Client: The target is methylated-DNA--[protein]-cysteine S-methyltransferase, a DNA repair protein from Alphaproteobacteria.

Its sequence, possibly a single domain, is: MTSGALEAGLDSPLGPLCLVASAGAPVALDWRKTSRRDADPALRVGLAWLAAYFARSPLPAQPSLAPSGPSYCQAVWQVMQQIPYGRTLSYGTVARRLALDPRVVGQACGANPLPLLVPCHRIVGADGLGGYSGAGGVAAKRFLLRHEGALPPDLFA

The starting design, a 66-residue minibinder, is: SEKVSIVELYQMEFRAMMRAEEGELDPEEARRILELLDEAKKESDDAYDKSNFERMKKMLEEALAQ

Modelled complex:
């Protein structure tokens, strides 16, 4: 284990999750099981948020997040966090408003180290869902959007 | 001015463009963002950010001209 990195797990409908924190902030969410249960305030707050998200309970305050990446990726990730629960933006809209190439927006979505907490699933294509690099791919993205009520029910029938 | 990070500047421009698309752009806020983009371009070492700042500037200038 690297110095300063702490982790703890949570089961979810999408499989086991592992939240990783460093220097008092979540830095990664991995789609894997962990037996570690490290004590850390950022892990506790982040895991509580994730549990509430899947339970459709009122969401507690989200911890400050520290995803690593270049400024334009962080800009895309912050836009994601501004997309309300149950809502989406298109890749084209995000790219246009940030003056970025749409391909770069897609790369930032794929490079998101904190899925769910940074809701990359809320950026969709004009004609469909687009890709998803999380566990389960597009099926997981569809689940998350349906979970939030962001997709009409007939898309899942 | 001094307390605006590069990421914050991206966010300010994002919201300004969203407002411009709705016909609600505040010209004074847009001009402030243009000044911040000029400052950030001088200070940044990241060629990708510099290119983006120039595109952001063009888009805001076009929005102001409407």
């Amino acid at each position: 284990m690297t110095s300063g990195a702490l982790e703890a797990g949570l089961d979810s409908p999408l499989g086991p999750l592992c939240l990783v924190a460093s220097a008092g902030a979540p830095v990664a969410l991995d789609w894997r099981k962990t037996s570690r249960r490290d004590a850390d305030p950022a892990l506790r707050v982040g895991l509580a948020w994730l549990a509430a998200y899947f339970a459709r309970s009122p969401l507690p305050a989200q911890p400050s997040l520290a995803p690593s990446g270049p400024s334009y990726c962080q800009a895309v990730w912050q836009v994601m966090q501004q997309i309300p629960y149950g809502r989406t933006l298109s890749y084209g809209t995000v790219a246009r408003r940030l003056a970025l190439d749409p391909r770069v927006v897609g790369q930032a979505c794929g490079a998101n180290p904190l899925p769910l907490l940074v809701p990359c699933h809320r950026i969709v294509g004009a004609d469909g869902l687009g890709g998803y690099s999380g566990a389960g791919g597009v099926a997981a993205k569809r689940f998350l959007l349906r979970h939030e009520g962001a997709l009409p029910p007939d898309l899942f029938a | 001015s001094e307390k605006v990070s590069i990421v914050e500047l991206y966010q300010m421009e994002f919201r300004a463009m969203m407002r411009a698309e709705e016909g609600e752009l505040d010209p004074e806020e847009a001009r402030r963002i243009l000044e911040l983009l000029d400052e950030a371009k001088k200070e940044s070492d990241d060629a990708y950010d510099k290119s983006n700042f120039e595109r952001m500037k063009k888009m805001l200038e076009e929005a102001l001209a409407q």

What is the site like?

Consultant: It is mostly helical. The target's Tyr72, Ala75, Val79 and Leu98 form a hydrophobic patch, bordered by polar Ser71, Gln78 and Gln82 and positively charged Arg96 and Arg97. The binder lays its first helix across this surface, while its third reaches the target's Tyr72 and the loop around Ala99. Every residue we discuss numbered above 66 belongs to the target, and the rest to the binder. None of these binders has been made or tested, so structures and outcomes alike are predictions.

Client: What happens with valine in place of the binder's Glu13?

Consultant: That design is predicted to bind far better and becomes the best design so far. The contacts hardly explain it: this first-helix glutamate only grazes the target's Arg97 and Leu98, valine grazes just Arg97, and the binder's Met59 loses contact with Arg96. One possibility is that a carboxylate here is partly shielded from water without finding a good partner.

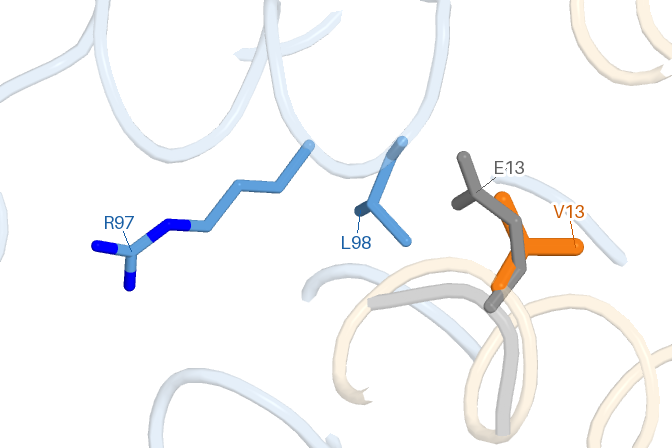
Valine in place of Glu13 near the target's Arg97 and Leu98, with the old side chain gray, the new one orange and target residues blue. Throughout, dashed lines are the polar contacts of just the one model drawn; only those that persist from model to model count as bonds in the text.

Client: Keeping Val13, what about aspartate in place of Glu21?

Consultant: It scores about level with the best design so far and is not kept. Both acids form salt bridges from the first helix to the target's Arg96 and Arg97. The shorter aspartate no longer rests against Arg97, which suggests that charge matters more here than length.

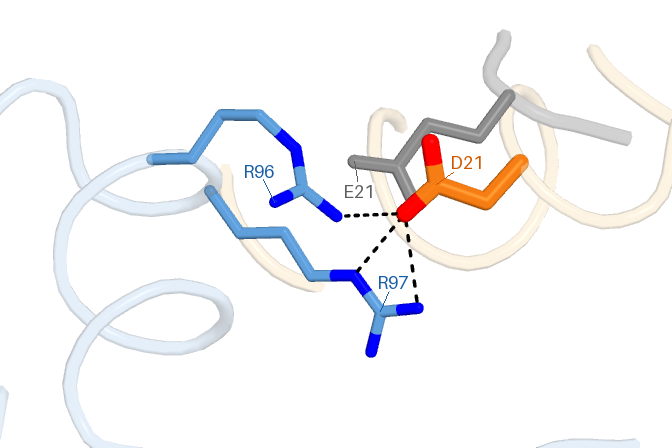
Aspartate in place of Glu21, with the target's Arg96 and Arg97.

Client: And leucine in place of Gln11?

Consultant: This design is predicted to bind better, so Leu11 is carried forward. Glutamine, on the first helix, hydrogen-bonds to the target's Gln82 and the backbone of Ala75. Leucine gives up those bonds and lies against Gln78. Interface hydrogen bonds must repay the cost of stripping water from polar groups, so a nonpolar contact may be the better bargain here.

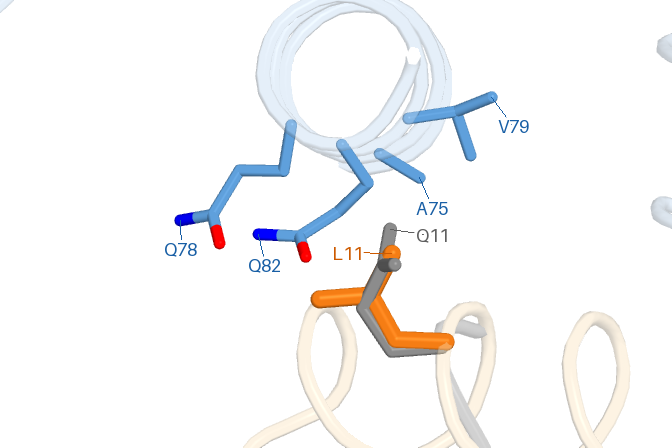
Leucine in place of Gln11, beside the target's Ala75, Gln78, Val79 and Gln82.

Client: Suppose we combine threonine in place of Ile6, glutamate in place of Met18 and aspartate in place of Glu21.

Consultant: Together they score above the best design so far, and all three first-helix mutations stay. Thr6 meets the target's Ser71 as isoleucine does. Glu18 keeps methionine's contact with Arg97 and adds a salt bridge to it, while Asp21 still pairs with Arg96 and Arg97. Extra negative charge plausibly suits these arginines, but no single mutation can take the credit.

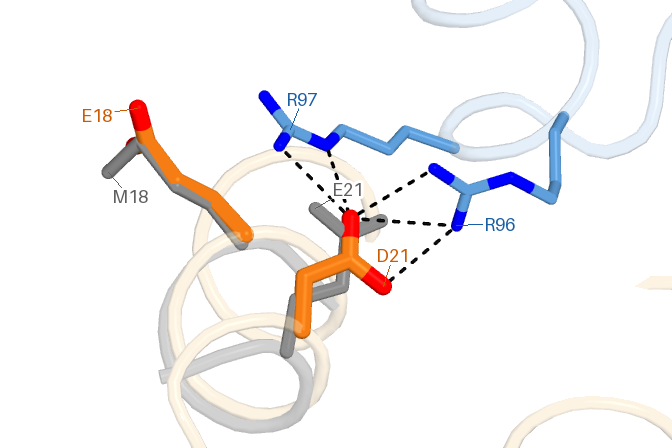
Aspartate in place of Glu21 and glutamate in place of Met18, with the target's Arg96 and Arg97.

Client: On the third helix, what does valine in place of Tyr48 do?

Consultant: Predicted binding is essentially unchanged, and Tyr48 stays. The ring touches the target's Tyr72 and Leu100, whereas valine reaches only Tyr72. The extra reach seems to contribute little.

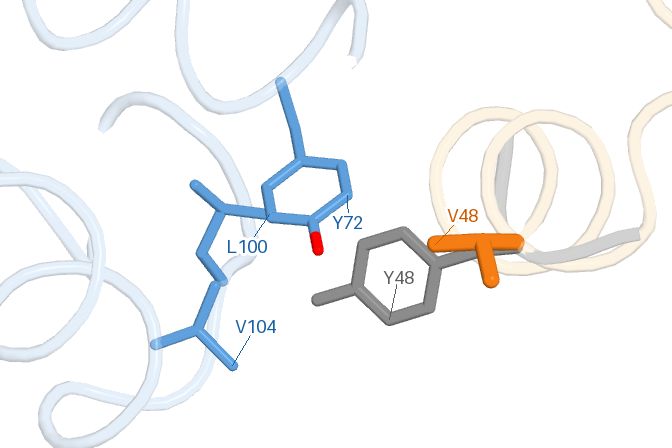
Valine in place of Tyr48, near the target's Tyr72, Leu100 and Val104.

Client: How about tryptophan in place of Phe14?

Consultant: It scores about the same, so phenylalanine remains. From the middle of the first helix, Phe14 nestles against the target's Val79, Arg97 and Leu98. The larger indole also reaches Leu89 and Val94, but the salt bridge between the binder's Glu18 and Arg97 disappears. Gains and losses may cancel, or both may be small.

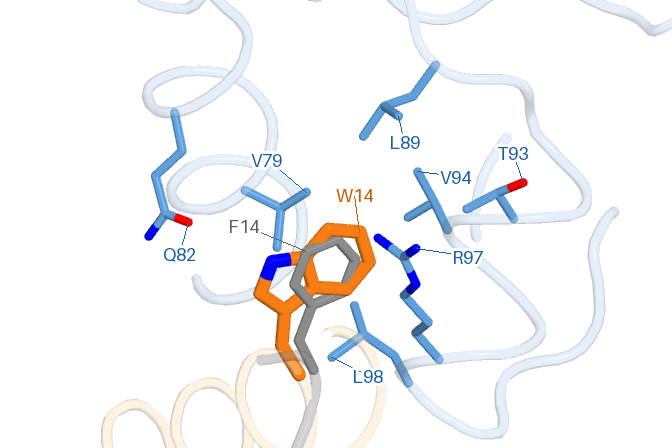
Tryptophan in place of Phe14, among the target's Val79, Leu89, Val94, Arg97 and Leu98.

Client: What comes of alanine in place of Glu18?

Consultant: The design is predicted to bind about equally well, and Glu18 is retained. Alanine still touches the target's Arg97 but cannot form the salt bridge. That bridge therefore looks dispensable, a reason not to credit it for the earlier combined gain.

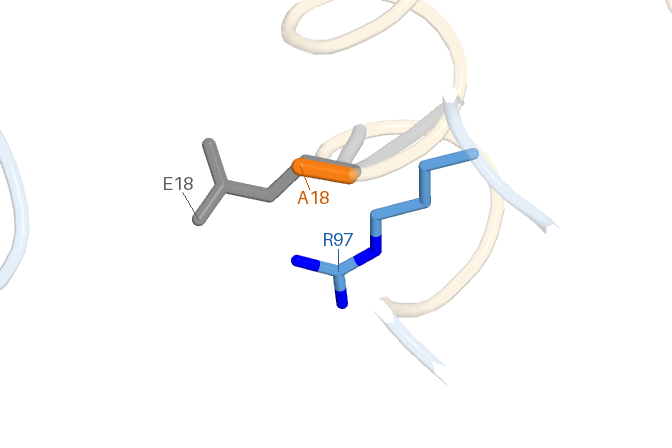
Alanine in place of Glu18, beside the target's Arg97.

Client: And asparagine in place of Asp21?

Consultant: That scores far below the best design so far and is dropped. Aspartate forms salt bridges with the target's Arg96 and Arg97, while asparagine merely brushes Arg97. The two side chains are nearly the same size, and glutamate also serves here, so the negative charge is very likely what counts.

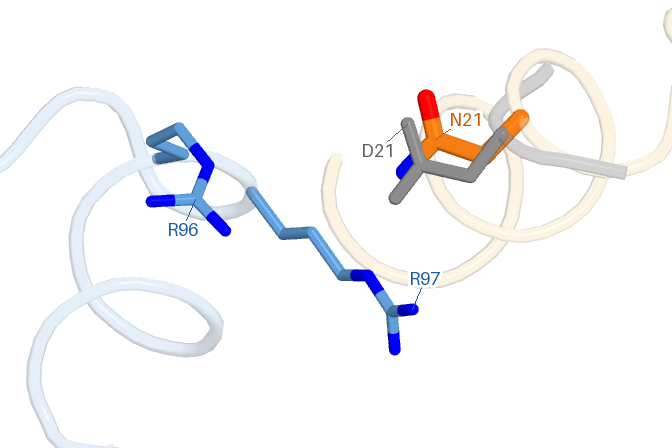
Asparagine in place of Asp21, with the target's Arg96 and Arg97.

Client: What about aspartate in place of Tyr10, methionine in place of Leu11 and glutamine in place of Glu18?

Consultant: This design is predicted to bind far worse, and none of it is kept. Beforehand, Tyr10 covers the target's Tyr72, Ala75 and Leu98, Leu11 meets Gln78, and Glu18 pairs with Arg97. The variant cannot be placed reliably on the target, so its contacts are unknown. Trading an aromatic ring for a charge over the hydrophobic patch is my main suspect, though these first-helix mutations cannot be separated.

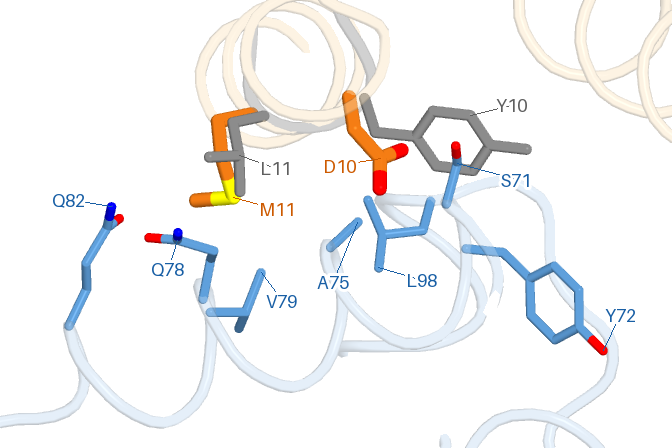
Aspartate in place of Tyr10 and methionine in place of Leu11, overlaid on the earlier design's pose near the target's Tyr72, Ala75, Gln78 and Leu98.

Client: How does leucine in place of Phe14 fare?

Consultant: It scores far below the best design so far, so Phe14 stays. Leucine keeps the contacts with the target's Arg97 and Leu98 but loses Val79, and a new contact between the binder's Tyr48 and Val104 does not compensate. Since phenylalanine and tryptophan both reach Val79, this position appears to need a large, flat side chain as well as a hydrophobic one.

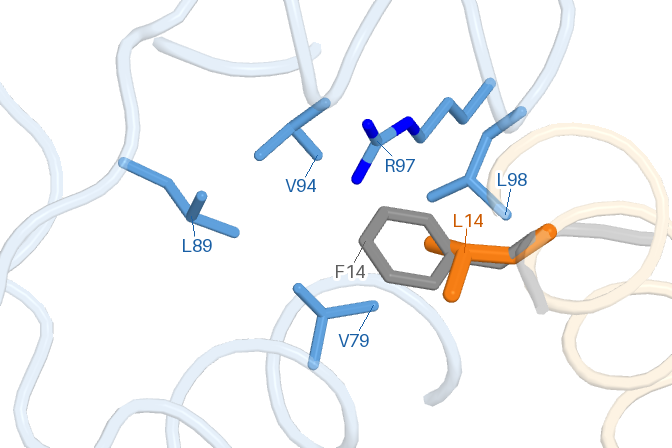
Leucine in place of Phe14, among the target's Val79, Leu89, Val94, Arg97 and Leu98.

Client: And leucine in place of Thr6?

Consultant: It is predicted to bind worse, and threonine stays. Either residue touches the target's Ser71, so the local contact offers no explanation. Elsewhere, the binder's Tyr48 gains Val104 while its Met59 loses Ala99, which may reflect a small shift in how the binder sits.

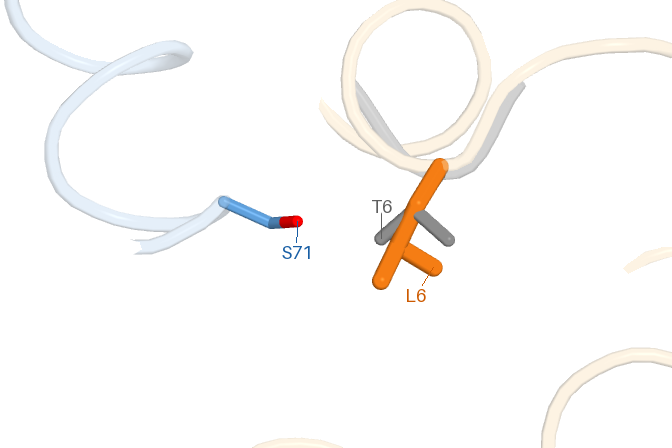
Leucine in place of Thr6, beside the target's Ser71.

Client: What if the third helix takes glutamine in place of Tyr48, glutamine in place of Met56 and alanine in place of Met59?

Consultant: The result scores on a par with the best design so far and is not adopted. Gln48 keeps the target's Tyr72 but loses Leu100. Gln56 trades methionine's packing against Leu98 for a hydrogen bond to its backbone and a contact with Ala99, which the shortened residue 59 now scarcely reaches. The binder's Arg55 loses its hydrogen bond to Ala99's backbone, while Tyr10 gains Ser71, and both Tyr10 and Asn52 gain Leu100. This side of the interface seems able to rearrange at little cost.

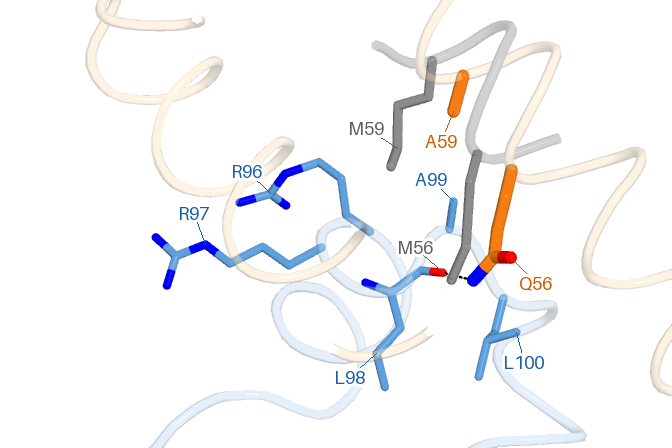
Glutamine in place of Met56 and alanine in place of Met59, along the target's Arg96 to Leu100.

Client: What does asparagine in place of Val13 give?

Consultant: There is no real change in predicted binding, so Val13 remains. Where valine only skims the target's Arg97, asparagine hydrogen-bonds to its backbone. The binder's Val7 gains Ala75, Tyr10 gains Ser71 and Leu100, and Met56 loses Leu98. Because a neutral polar residue does as well as valine, the earlier gain probably comes from removing glutamate.

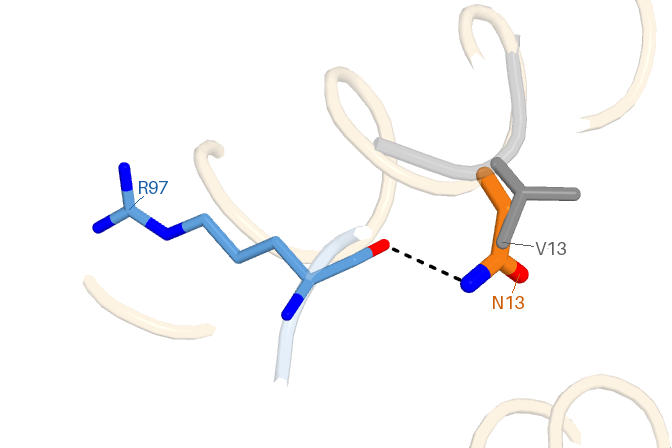
Asparagine in place of Val13, beside the target's Arg97.

Client: Consider arginine in place of Phe14, serine in place of Arg15 and arginine in place of Asn52.

Consultant: That design is predicted to bind far worse and is set aside. In the best design so far, Phe14 sits against the target's Val79, Arg97 and Leu98, Arg15 grazes Gln82, and Asn52, on the third helix, hydrogen-bonds to the backbone of Leu98. No trustworthy arrangement emerges for the variant. A positive charge in a hydrophobic spot beside Arg97 is a likely cause, although the other mutations may contribute.

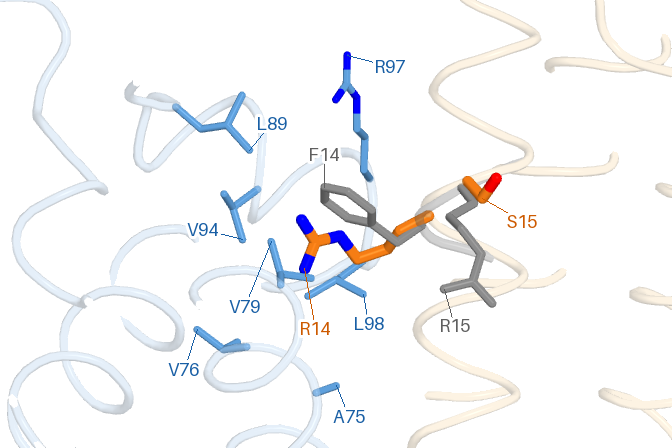
Arginine in place of Phe14 and serine in place of Arg15, overlaid on the earlier design's pose near the target's Val79, Arg97 and Leu98.

Client: What about leucine in place of Phe14, with phenylalanine in place of Tyr48 and glutamate in place of Asp49?

Consultant: It scores far below the best design so far and is discarded. Before the change, Phe14 occupies the hydrophobic patch, Tyr48 meets the target's Tyr72 and Leu100, and Asp49 lightly touches Ser71 and Tyr72. The variant's placement is too uncertain to give new contacts. Leu14 alone causes a large predicted loss, so it could account for this one, and the third-helix mutations do not rescue it.

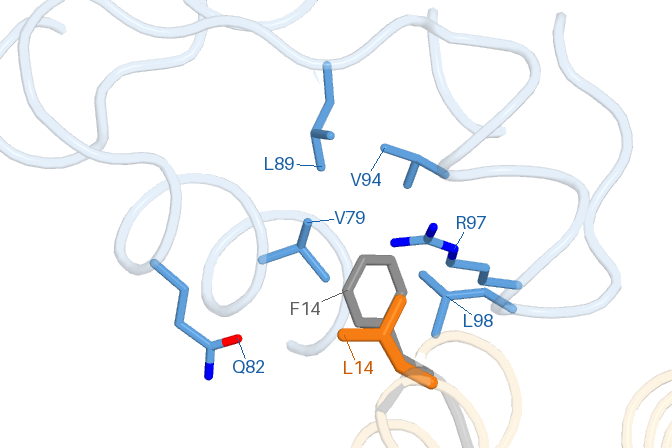
Leucine in place of Phe14, with the target's Val79, Gln82, Leu89, Val94, Arg97 and Leu98.

Client: And histidine in place of Lys3, proline in place of Thr6 and phenylalanine in place of Tyr48?

Consultant: They score about even with the best design so far, which stands. Position 3, in a loop, has no lasting target contact with either residue. Pro6 has less contact with the target's Ser71 than threonine does, while the binder's Tyr10 picks that residue up. Phe48 keeps Tyr72 and Leu100, suggesting that those contacts do not need tyrosine's hydroxyl.

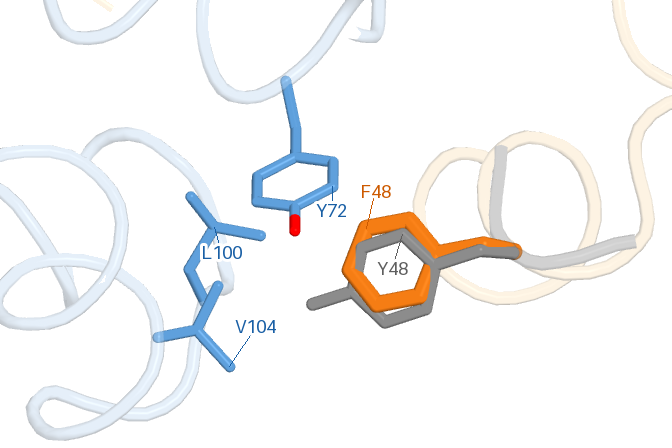
Phenylalanine in place of Tyr48, near the target's Tyr72, Leu100 and Val104.

Client: How does isoleucine in place of Leu11 compare?

Consultant: It is predicted to bind about as well, and Leu11 is kept. Isoleucine preserves the contact with the target's Gln78 and adds Ala75, and the binder's Arg15 gains a hydrogen bond to Gln82. The additions bring no evident benefit, so either branched hydrophobic residue seems adequate.

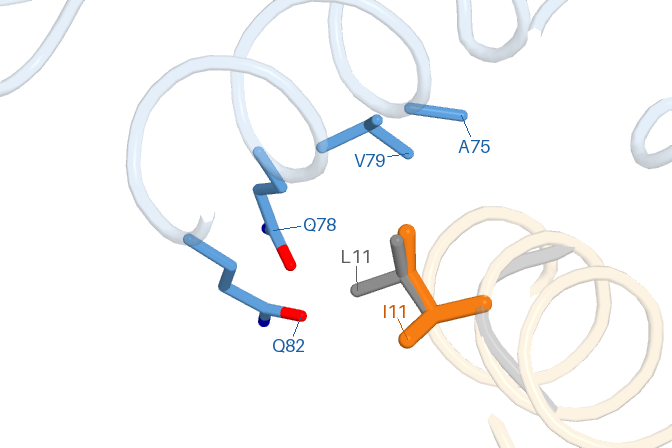
Isoleucine in place of Leu11, beside the target's Ala75, Gln78, Val79 and Gln82.

Client: Which design is best overall?

Consultant: The one with threonine in place of Ile6, leucine in place of Gln11, valine in place of Glu13, glutamate in place of Met18 and aspartate in place of Glu21. It is predicted to bind far better than the starting design, and its interface is modelled with confidence.

Its sequence is: SEKVSTVELYLMVFRAMERADEGELDPEEARRILELLDEAKKESDDAYDKSNFERMKKMLEEALAQ

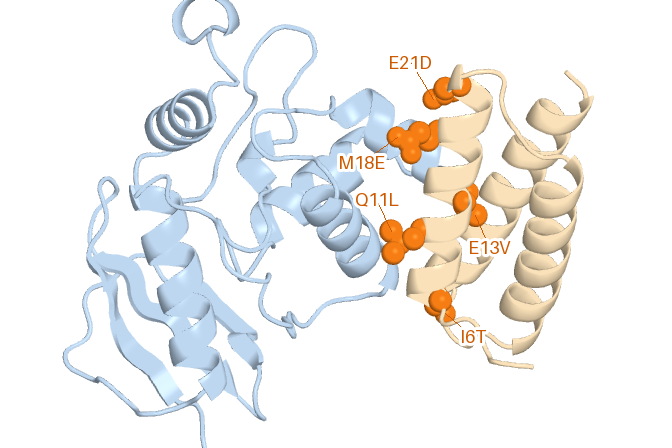
The whole final complex, with the target pale blue, the binder pale orange and side chains that differ from the start as orange spheres.

Client: So what does this target want from a binder?

Consultant: The predictions favor an interface carried by the first helix, with a large aromatic residue at position 14 reaching the target's Val79 and Leu98, and either acid at 21 pairing with Arg96 and Arg97. They also favor leucine or isoleucine at 11, against Gln78, and an uncharged residue such as valine or asparagine at 13. Tyr10 looks worth keeping over the hydrophobic patch, though that evidence comes from combined mutations. Positions 18 and 48 are tolerant, as 56 and 59 appear to be.

They argue against leucine, and probably arginine, at 14, and against losing the charge at 21, glutamate at 13, leucine at 6 and probably an acid at 10. Once the aromatic anchor and the acid at 21 are in place, extra contacts alone do not reliably improve predicted binding.